A binder for this site has to fit a surface made largely of loops, where prolines, alanines and a tyrosine lie among charged side chains and polar backbone groups. It needs to cover the greasy parts without stranding polar atoms that would otherwise bond to water. The target is a peptidoglycan binding-like domain-containing protein from Candidatus Kaiserbacteria, and the starting design is a 78-residue helical minibinder. All structures and binding effects here are predictions and may be mistaken.

Target sequence: MTYLKSLGGTVSPSLEATILSLTGTPASGGAFTRDLKVGMTRDDVKMLQAFLNTHGYSVASQGPGSPGNETIVFGAATRAALIKFQKANTITPAAGYFGPKTRDLVNSMQ

Starting binder: MSEEERLKEIAEEIMERLLELDEAIDRKLKSDGGSEKVRRIRRIVDALMDSVEESETFEEYDRIRAALDALEAAFRAL

Predicted structure:
């Protein structure tokens, strides 16, 4: 039992995510591996917008950031949508910082 | 006000201050590329943002707030 638990504990979720990012395998529903915040322009921002749009926290009703029009820019609209998600899920602080706790929750929902 | 509500308000206040300082650092870096001191302040701000999200107690928030006070003062002195 203990030996098997040691083997089962050798691959942490963060190590697994790192390995997957190195293989170039497309994320199935997206594995987030870094913190995101207003002001960033990155590909994983687009993944966050897609998550929010498909889970009832639309970034915009139409135009850039709306469902099907996701962007790589973490702007005020993305921050506002993330705050709503955080409030609905009792994440503290609900301030639109996509940090470790928020990221872990989002990853568990995908 | 319950203890849980007080903790939420404190965490939100600290994160708002961190995000404001973050924006000011971004402007400094864009305008003059920044110094090593600016980049060091940036790294500590990033670590504090993660710490706020992972904190649950008044004592943890008090320590973060003290660090943030010092960072804001250090950035203003630039």
């Amino acid at each position: 039992m203990t030996y098997l638990k040691s083997l089962g504990g050798t691959v942490s979720p963060s190590l697994e995510a790192t390995i997957l990012s190195l293989t170039g395998t497309p994320a199935s529903g997206g594995a987030f591996t870094r913190d995101l915040k207003v002001g960033m322009t990155r590909d994983d921002v687009k993944m966050l917008q897609a998550f929010l749009n498909t889970h009832g926290y639309s970034v915009a009703s139409q135009g850039p950031g709306s469902p099907g029009n996701e962007t790589i820019v973490f702007g005020a609209a993305t921050r506002a949508a993330l705050i709503k998600f955080q409030k609905a899920n009792t994440i503290t602080p609900a301030a639109g910082y996509f940090g470790p706790k928020t990221r872990d929750l989002v990853n568990s929902m995908q | 006000m319950s203890e849980e509500e007080r903790l939420k308000e404190i965490a939100e206040e600290i994160m708002e201050r961190l995000l404001e300082l973050d924006e000011a650092i971004d402007r400094k870096l864009k305008s003059d590329g920044g110094s090593e001191k600016v980049r060091r302040i940036r790294r500590i701000v990033d670590a504090l943002m993660d710490s706020v999200e992972e904190s649950e107690t008044f004592e943890e928030y008090d320590r973060i707030r003290a660090a943030l006070d010092a960072l804001e003062a250090a950035f203003r002195a630039l």

Two binder helices face the target. Helix 1 runs past the target's Thr92, Pro93 and Ala95, while helix 2 meets the stretch from Gly99 to Thr102, and both reach Lys37 and Tyr97. Each variant makes one substitution in the parent, the best design so far, and is compared with it.

## Lys8 to serine

With serine in place of Lys8, on binder helix 1, the variant ranks about level with the parent. Lysine rests against the target's Thr92, whereas the short serine only grazes it. That contact seems to contribute little, and with nothing gained, the parent stays.

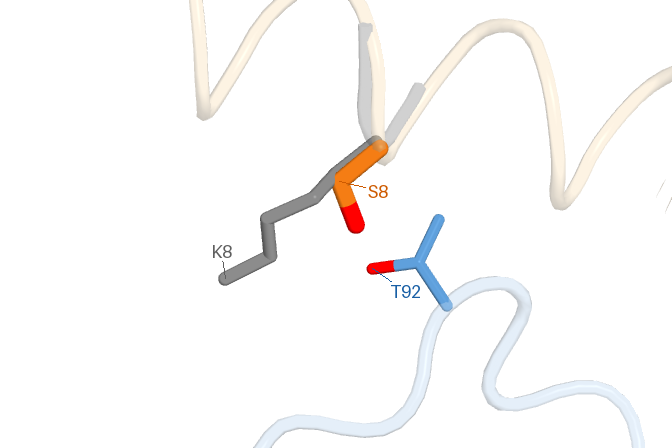
Serine in place of Lys8 beside Thr92, with the old side chain in gray, the new one in orange and target residues in blue. In every panel, a dashed line is a polar contact in that particular model; the text follows the consensus of the predictions, so the two can differ.

## Glu53 to tyrosine

Tyrosine in place of Glu53, on helix 2, makes a far poorer predicted binder. The glutamate lies against the target's Pro93, Gly99, Pro100 and Lys101, and hydrogen-bonds to the backbone of Gly99, Lys101 and Thr102. A target helix begins here, and the free NH groups at the start of a helix are natural partners for a carboxylate. A bulky ring probably cannot fill that role, though the variant has no reliable pose to inspect.

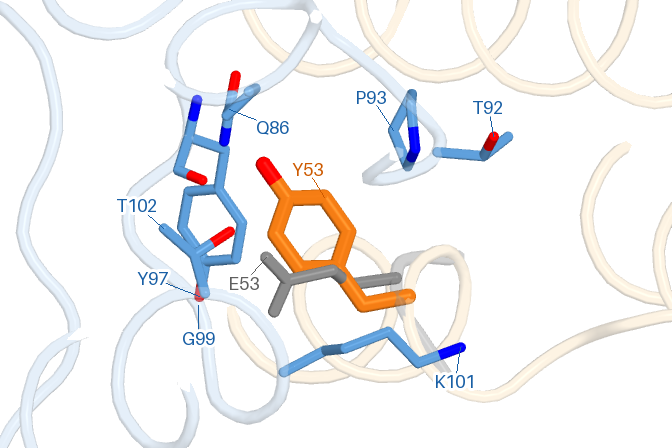
Tyrosine in place of Glu53, laid onto the parent's pose near the target's Pro93, Tyr97, Gly99, Lys101 and Thr102.

## Lys8 to phenylalanine

Phenylalanine in place of the binder's Lys8 ranks far lower. The ring keeps the contact with the target's Thr92 and adds one with Thr90, so touching more surface is evidently not enough. A rigid hydrophobe may suit these polar residues less well than a flexible lysine does.

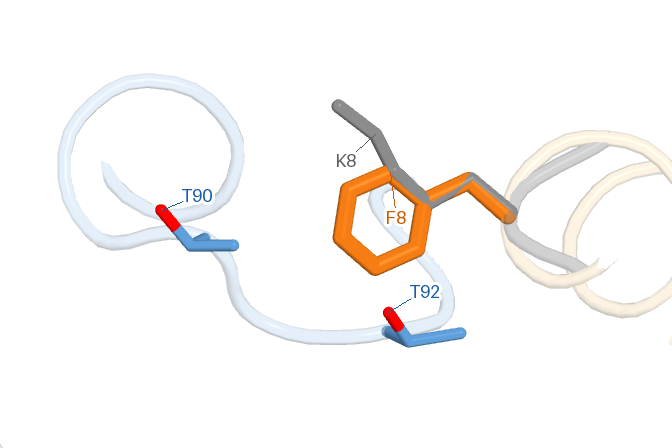
Phenylalanine in place of Lys8 near the target's Thr90 and Thr92, with the parent laid onto the new pose.

## Asp46 to tyrosine

Putting tyrosine in place of Asp46, on helix 2, is expected to hurt. Aspartate forms a salt bridge with the target's Lys37, and tyrosine merely leans on that lysine. The ring's contact is apparently a poor trade for an opposite charge.

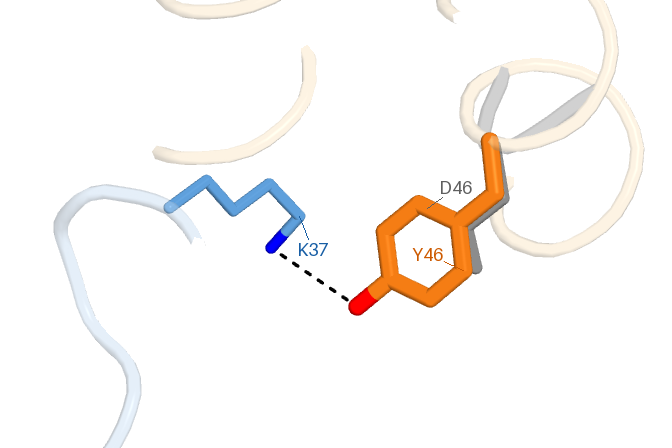
Tyrosine in place of Asp46 beside the target's Lys37, with the parent laid onto the new pose.

## Leu19 to asparagine

The variant with asparagine in place of Leu19, on helix 1, ranks much worse. Leucine only brushes the target's Lys37, Arg79 and Ala95, so the contacts give little warning, and the variant yields no dependable pose. Asparagine is polar and a weak helix former, and either trait could unsettle this part of the binder.

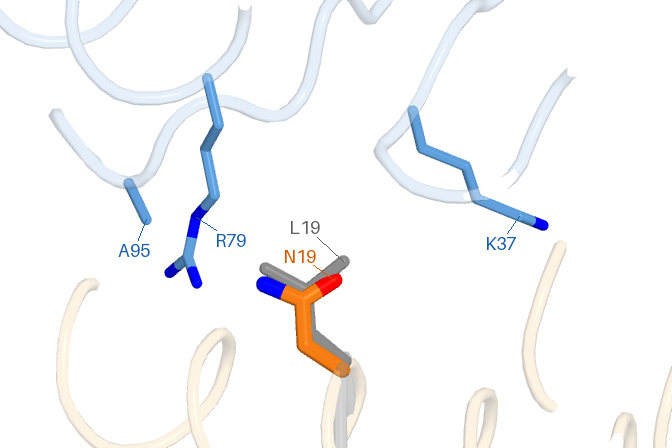
Asparagine in place of Leu19, laid onto the parent's pose near the target's Lys37, Arg79 and Ala95.

## Leu19 to lysine

Lysine in place of the binder's Leu19 is also a far poorer predicted binder, again without a trustworthy pose. It would put a positive charge where leucine skims the target's Lys37 and Arg79. Since lysine is comfortable in helices and asparagine is uncharged, the simplest explanation covering both is the loss of a nonpolar side chain.

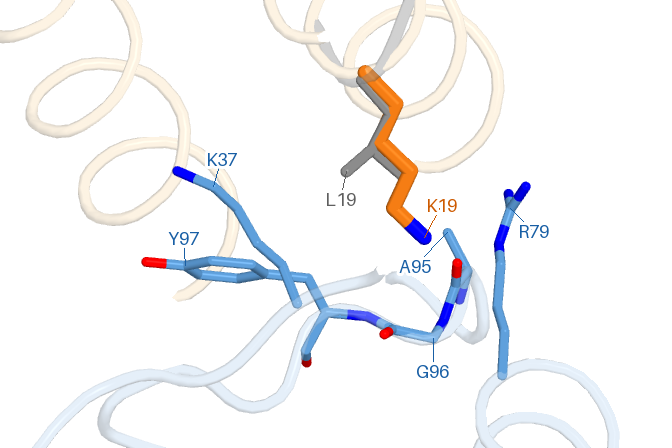
Lysine in place of Leu19, laid onto the parent's pose near the target's Lys37, Arg79, Ala95 and Tyr97.

## Met15 to isoleucine

Isoleucine in place of Met15, on helix 1, is expected to hurt badly. Methionine spans the target's Pro93, Ala95 and Tyr97. Isoleucine keeps the first two but loses the tyrosine, and the binder shifts on the target. Both side chains are hydrophobic, so the difference probably lies in methionine's reach and flexibility.

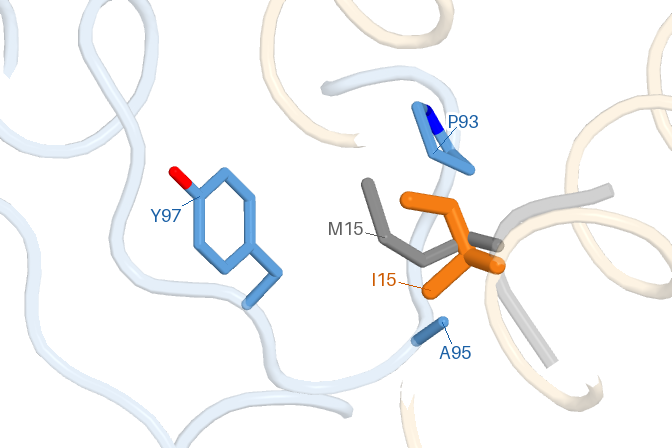
Isoleucine in place of Met15, with the target's Pro93, Ala95 and Tyr97.

## Leu7 to asparagine

Asparagine in place of Leu7, on helix 1, leaves the ranking essentially unchanged. Leucine has only a glancing contact with the target's Thr92, and asparagine has no consistent contact at all. This position appears to lie at the fringe of the interface, and the parent keeps its leucine.

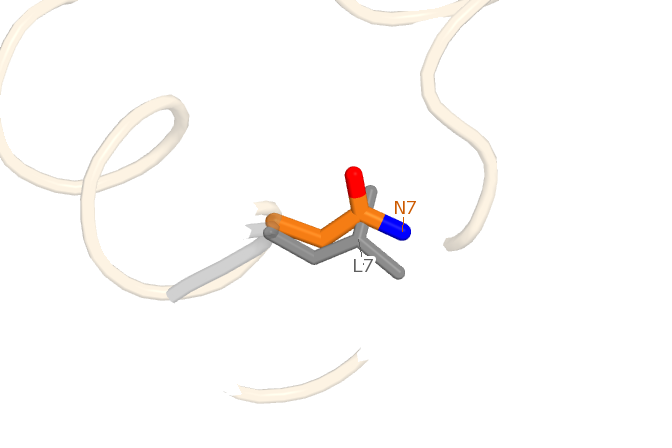
Asparagine in place of Leu7, with the parent laid onto the new pose and no target residue near enough to draw.

## Lys8 to leucine

With leucine in place of the binder's Lys8, the variant ranks lower. Leucine still meets the target's Thr92, but the pose moves and the binder's Glu53 loses its hydrogen bond to the target's Gly99 backbone. Position 8 has now accepted serine and fared worse with two large hydrophobes, which suggests it is better left polar.

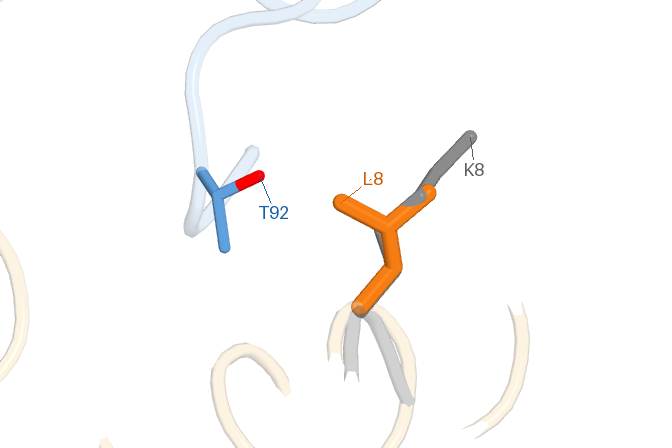
Leucine in place of Lys8 beside the target's Thr92, with the parent laid onto the new pose.

## Glu23 to leucine

Leucine in place of Glu23, on helix 1, gives a better predicted binder. Glutamate has no lasting contact with the target, while leucine settles against its Val38, a nonpolar pairing that plausibly accounts for the gain.

Other contacts rearrange too. The binder's Glu53 picks up the target's Tyr97 but lets go of Pro93 and the bond to the Gly99 backbone, and the binder's Glu16 loses its salt bridge with the target's Arg79. None of those lost contacts seems essential. This variant becomes the parent.

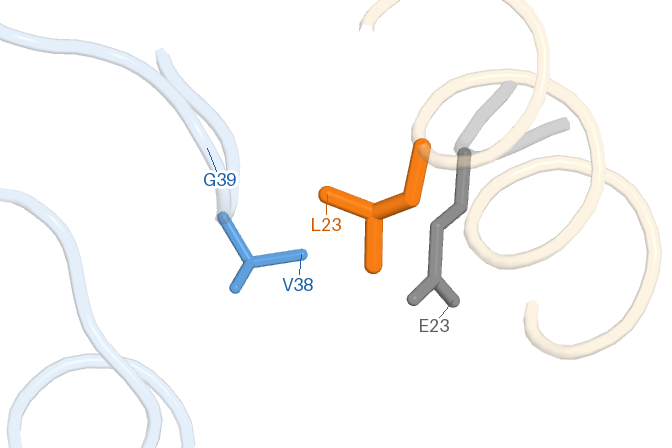
Leucine in place of Glu23, with the target's Val38 and Gly39.

## Glu53 to tyrosine, with Leu23

In the new parent, tyrosine in place of the binder's Glu53 ranks far worse. The glutamate here touches the target's Tyr97, Gly99 and Lys101, and hydrogen-bonds with Lys101 through both its side chain and its backbone. Once more the tyrosine variant cannot be placed with confidence. The same result in two backgrounds supports the idea that the glutamate anchors helix 2.

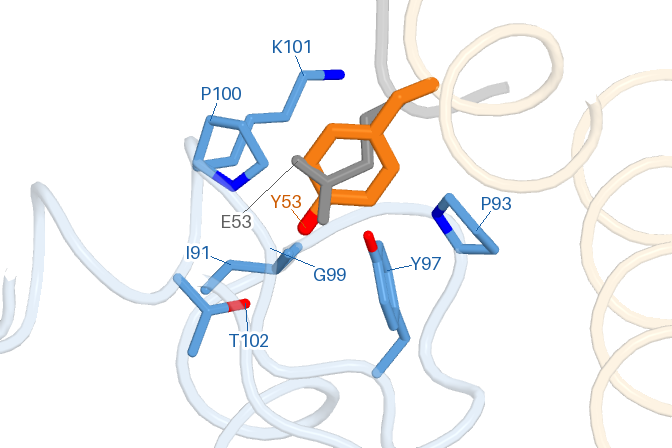
Tyrosine in place of Glu53 among the target's Pro93, Tyr97, Gly99, Pro100, Lys101 and Thr102.

## Asp22 to glutamate

Glutamate in place of Asp22, on helix 1, ranks far lower. Both acids lie against the target's Lys37 and form a salt bridge with it, so the contacts do not explain the drop. The extra methylene may make the spacing awkward, but that is a guess.

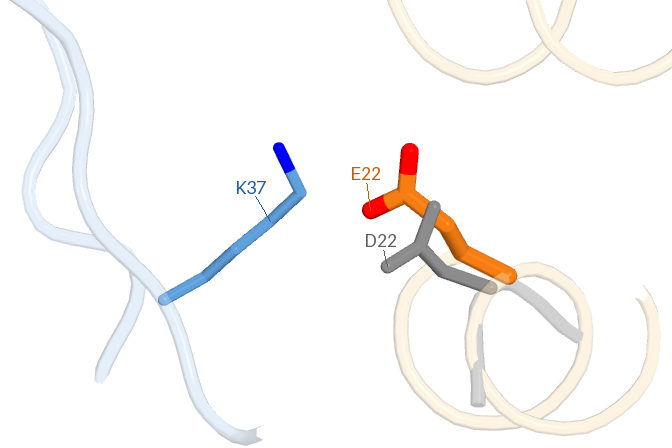
Glutamate in place of Asp22 beside the target's Lys37.

## Asp50 to histidine

Histidine in place of Asp50, on helix 2, is expected to help. The aspartate hydrogen-bonds to the target's Tyr97 and rests on Pro100, but it also sits close to the target's Asp35, which carries the same charge. Histidine keeps both useful contacts and forms a hydrogen bond to Asp35. Turning a repulsion into a bond is the likely source of the gain. His50 joins Leu23 in the parent.

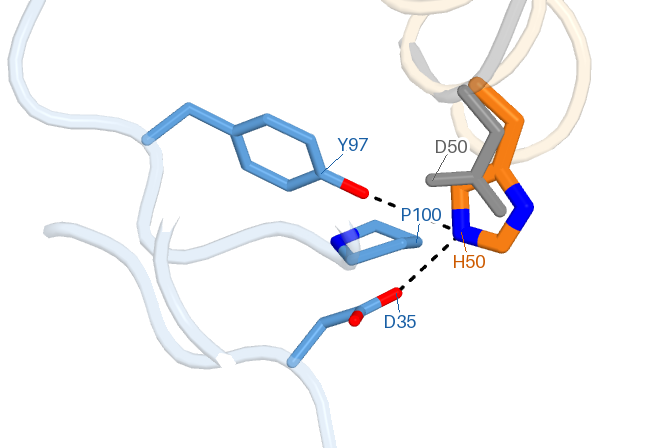
Histidine in place of Asp50, with the target's Asp35, Tyr97 and Pro100.

## Glu12 to alanine

The variant with alanine in place of Glu12, on helix 1, ranks neither higher nor lower to any real degree. Glutamate packs against the target's Pro93, while alanine makes only light contact with Pro93, Ala94 and Ala95. Neither the charge nor the length of glutamate seems necessary here.

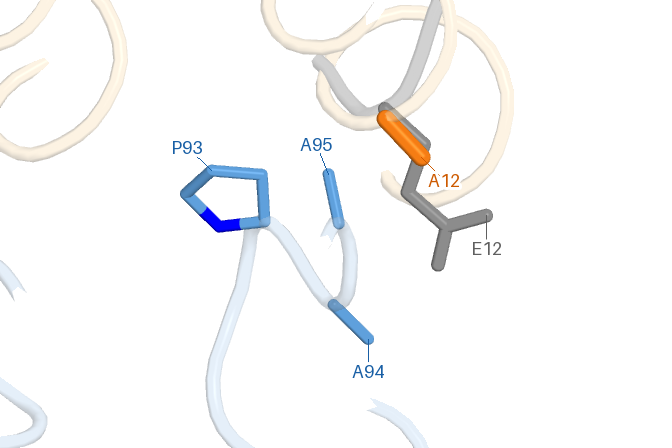
Alanine in place of Glu12 near the target's Pro93, Ala94 and Ala95.

## Glu12 to leucine

Leucine in place of the binder's Glu12 also ranks about the same. It extends the packing from the target's Pro93 to Ala95, and the pose shifts, with no net benefit. The position looks tolerant of both size and polarity, and Glu12 stays.

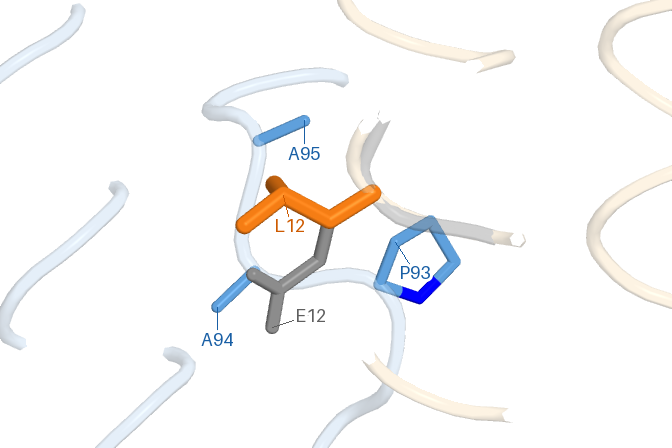
Leucine in place of Glu12 near the target's Pro93, Ala94 and Ala95, with the parent laid onto the new pose.

## Leu23 to glutamate

Glutamate in place of the binder's Leu23, which undoes the earlier substitution, barely changes the ranking. The contact with the target's Val38 disappears. The binder's Leu19 also comes away from the target's Lys37, and its Arg42 moves near that lysine's like charge. His50 and Glu53 lose their links to the target's Tyr97 but gain packing on Asp35 and Pro100, respectively.

Leucine's advantage thus seems to depend on context, and is no longer evident once His50 is present. The parent retains Leu23.

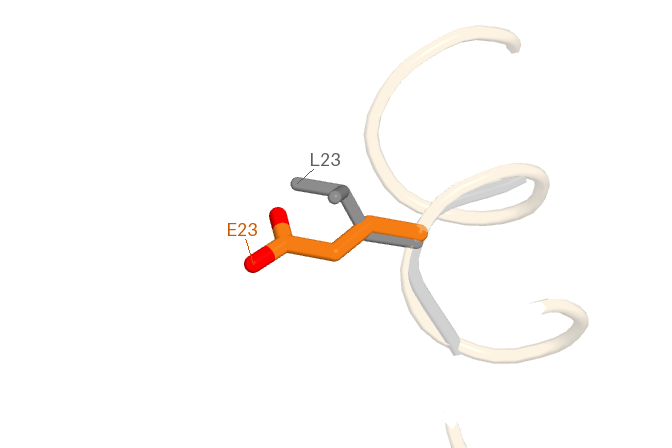
Glutamate in place of Leu23, with the parent laid onto the new pose and no target residue within drawing range.

## Met49 to isoleucine

Isoleucine in place of Met49, on helix 2, is a poorer predicted binder. Methionine touches both Lys37 and Tyr97 of the target, while isoleucine reaches only the tyrosine. The pose shifts, bringing the binder's Leu19 onto Tyr97, while His50 loses its hold on the target's Tyr97 and Pro100, and Glu53 leaves Gly99. As at position 15, a shorter, branched side chain seems unable to match methionine's span.

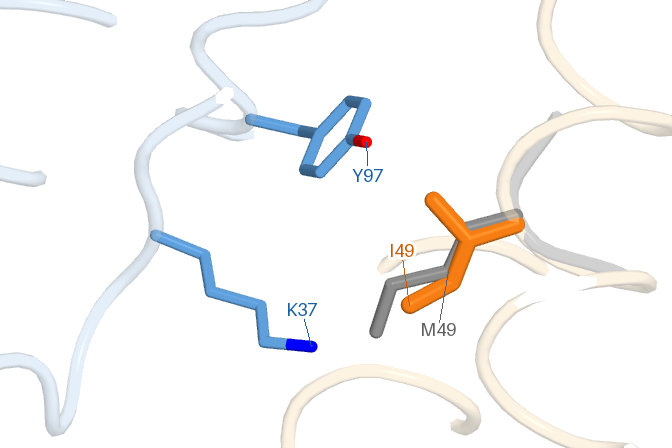
Isoleucine in place of Met49 near the target's Lys37 and Tyr97, with the parent laid onto the new pose.

## Ala11 to valine

With valine in place of Ala11, on helix 1, the variant ranks much lower. Alanine sits against the target's Pro93, and valine adds contact with Thr92. Elsewhere, the binder's Glu53 loses the hydrogen bond from its own backbone to the target's Lys101. Several other changes, including the loss of His50's bond to Tyr97, also appear with glutamate at position 23 at no cost, so they are unlikely to be the cause. Valine may simply be too bulky for a close approach to the proline, and it is less suited to a helix.

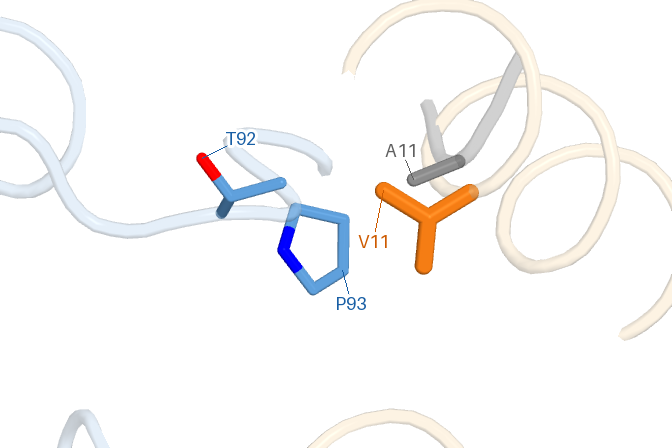
Valine in place of Ala11, with the target's Thr92 and Pro93.

## What the target wants

The best design carries leucine in place of Glu23 and histidine in place of Asp50. It is a far better predicted binder than the starting design, and its interface is modelled with confidence.

Final binder: MSEEERLKEIAEEIMERLLELDLAIDRKLKSDGGSEKVRRIRRIVDALMHSVEESETFEEYDRIRAALDALEAAFRAL

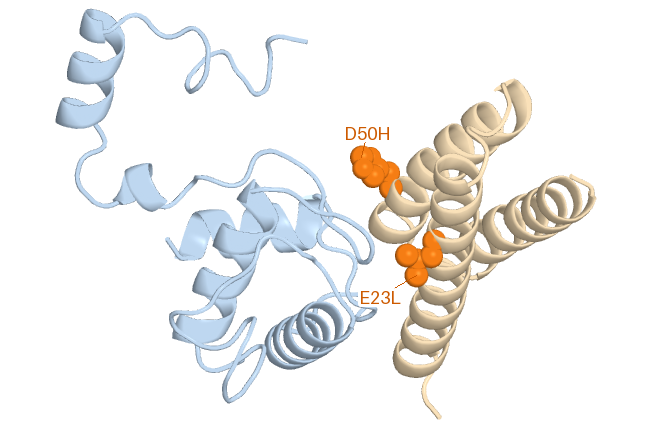
The final complex, with the target in pale blue, the binder in pale orange and the side chains that differ from the start as orange spheres.

The predictions favor a nonpolar center with a close fit. The binder's small Ala11 meets the target's Pro93, as does the untested Val52, while the long, flexible Met15 and Met49 reach the target's Tyr97 and nearby residues. Leucine is preferred at binder position 19. At position 23 it covers the target's Val38, though its benefit shows only before His50 is added.

Around that center, the predictions favor well-matched polar groups: Glu53 against the backbone at the target's Lys101, Asp22 and Asp46 paired with the target's Lys37, and His50 offering a hydrogen bond to the target's Asp35. Binder positions 7 and 12 tolerate the changes tried.

They disfavor tyrosine at binder positions 46 and 53, an acid facing the target's Asp35, polar side chains at 19 and large hydrophobes at 8. Even conservative substitutions are expected to hurt where the fit appears exact, as with valine at 11, isoleucine at 15 or 49, and glutamate at 22.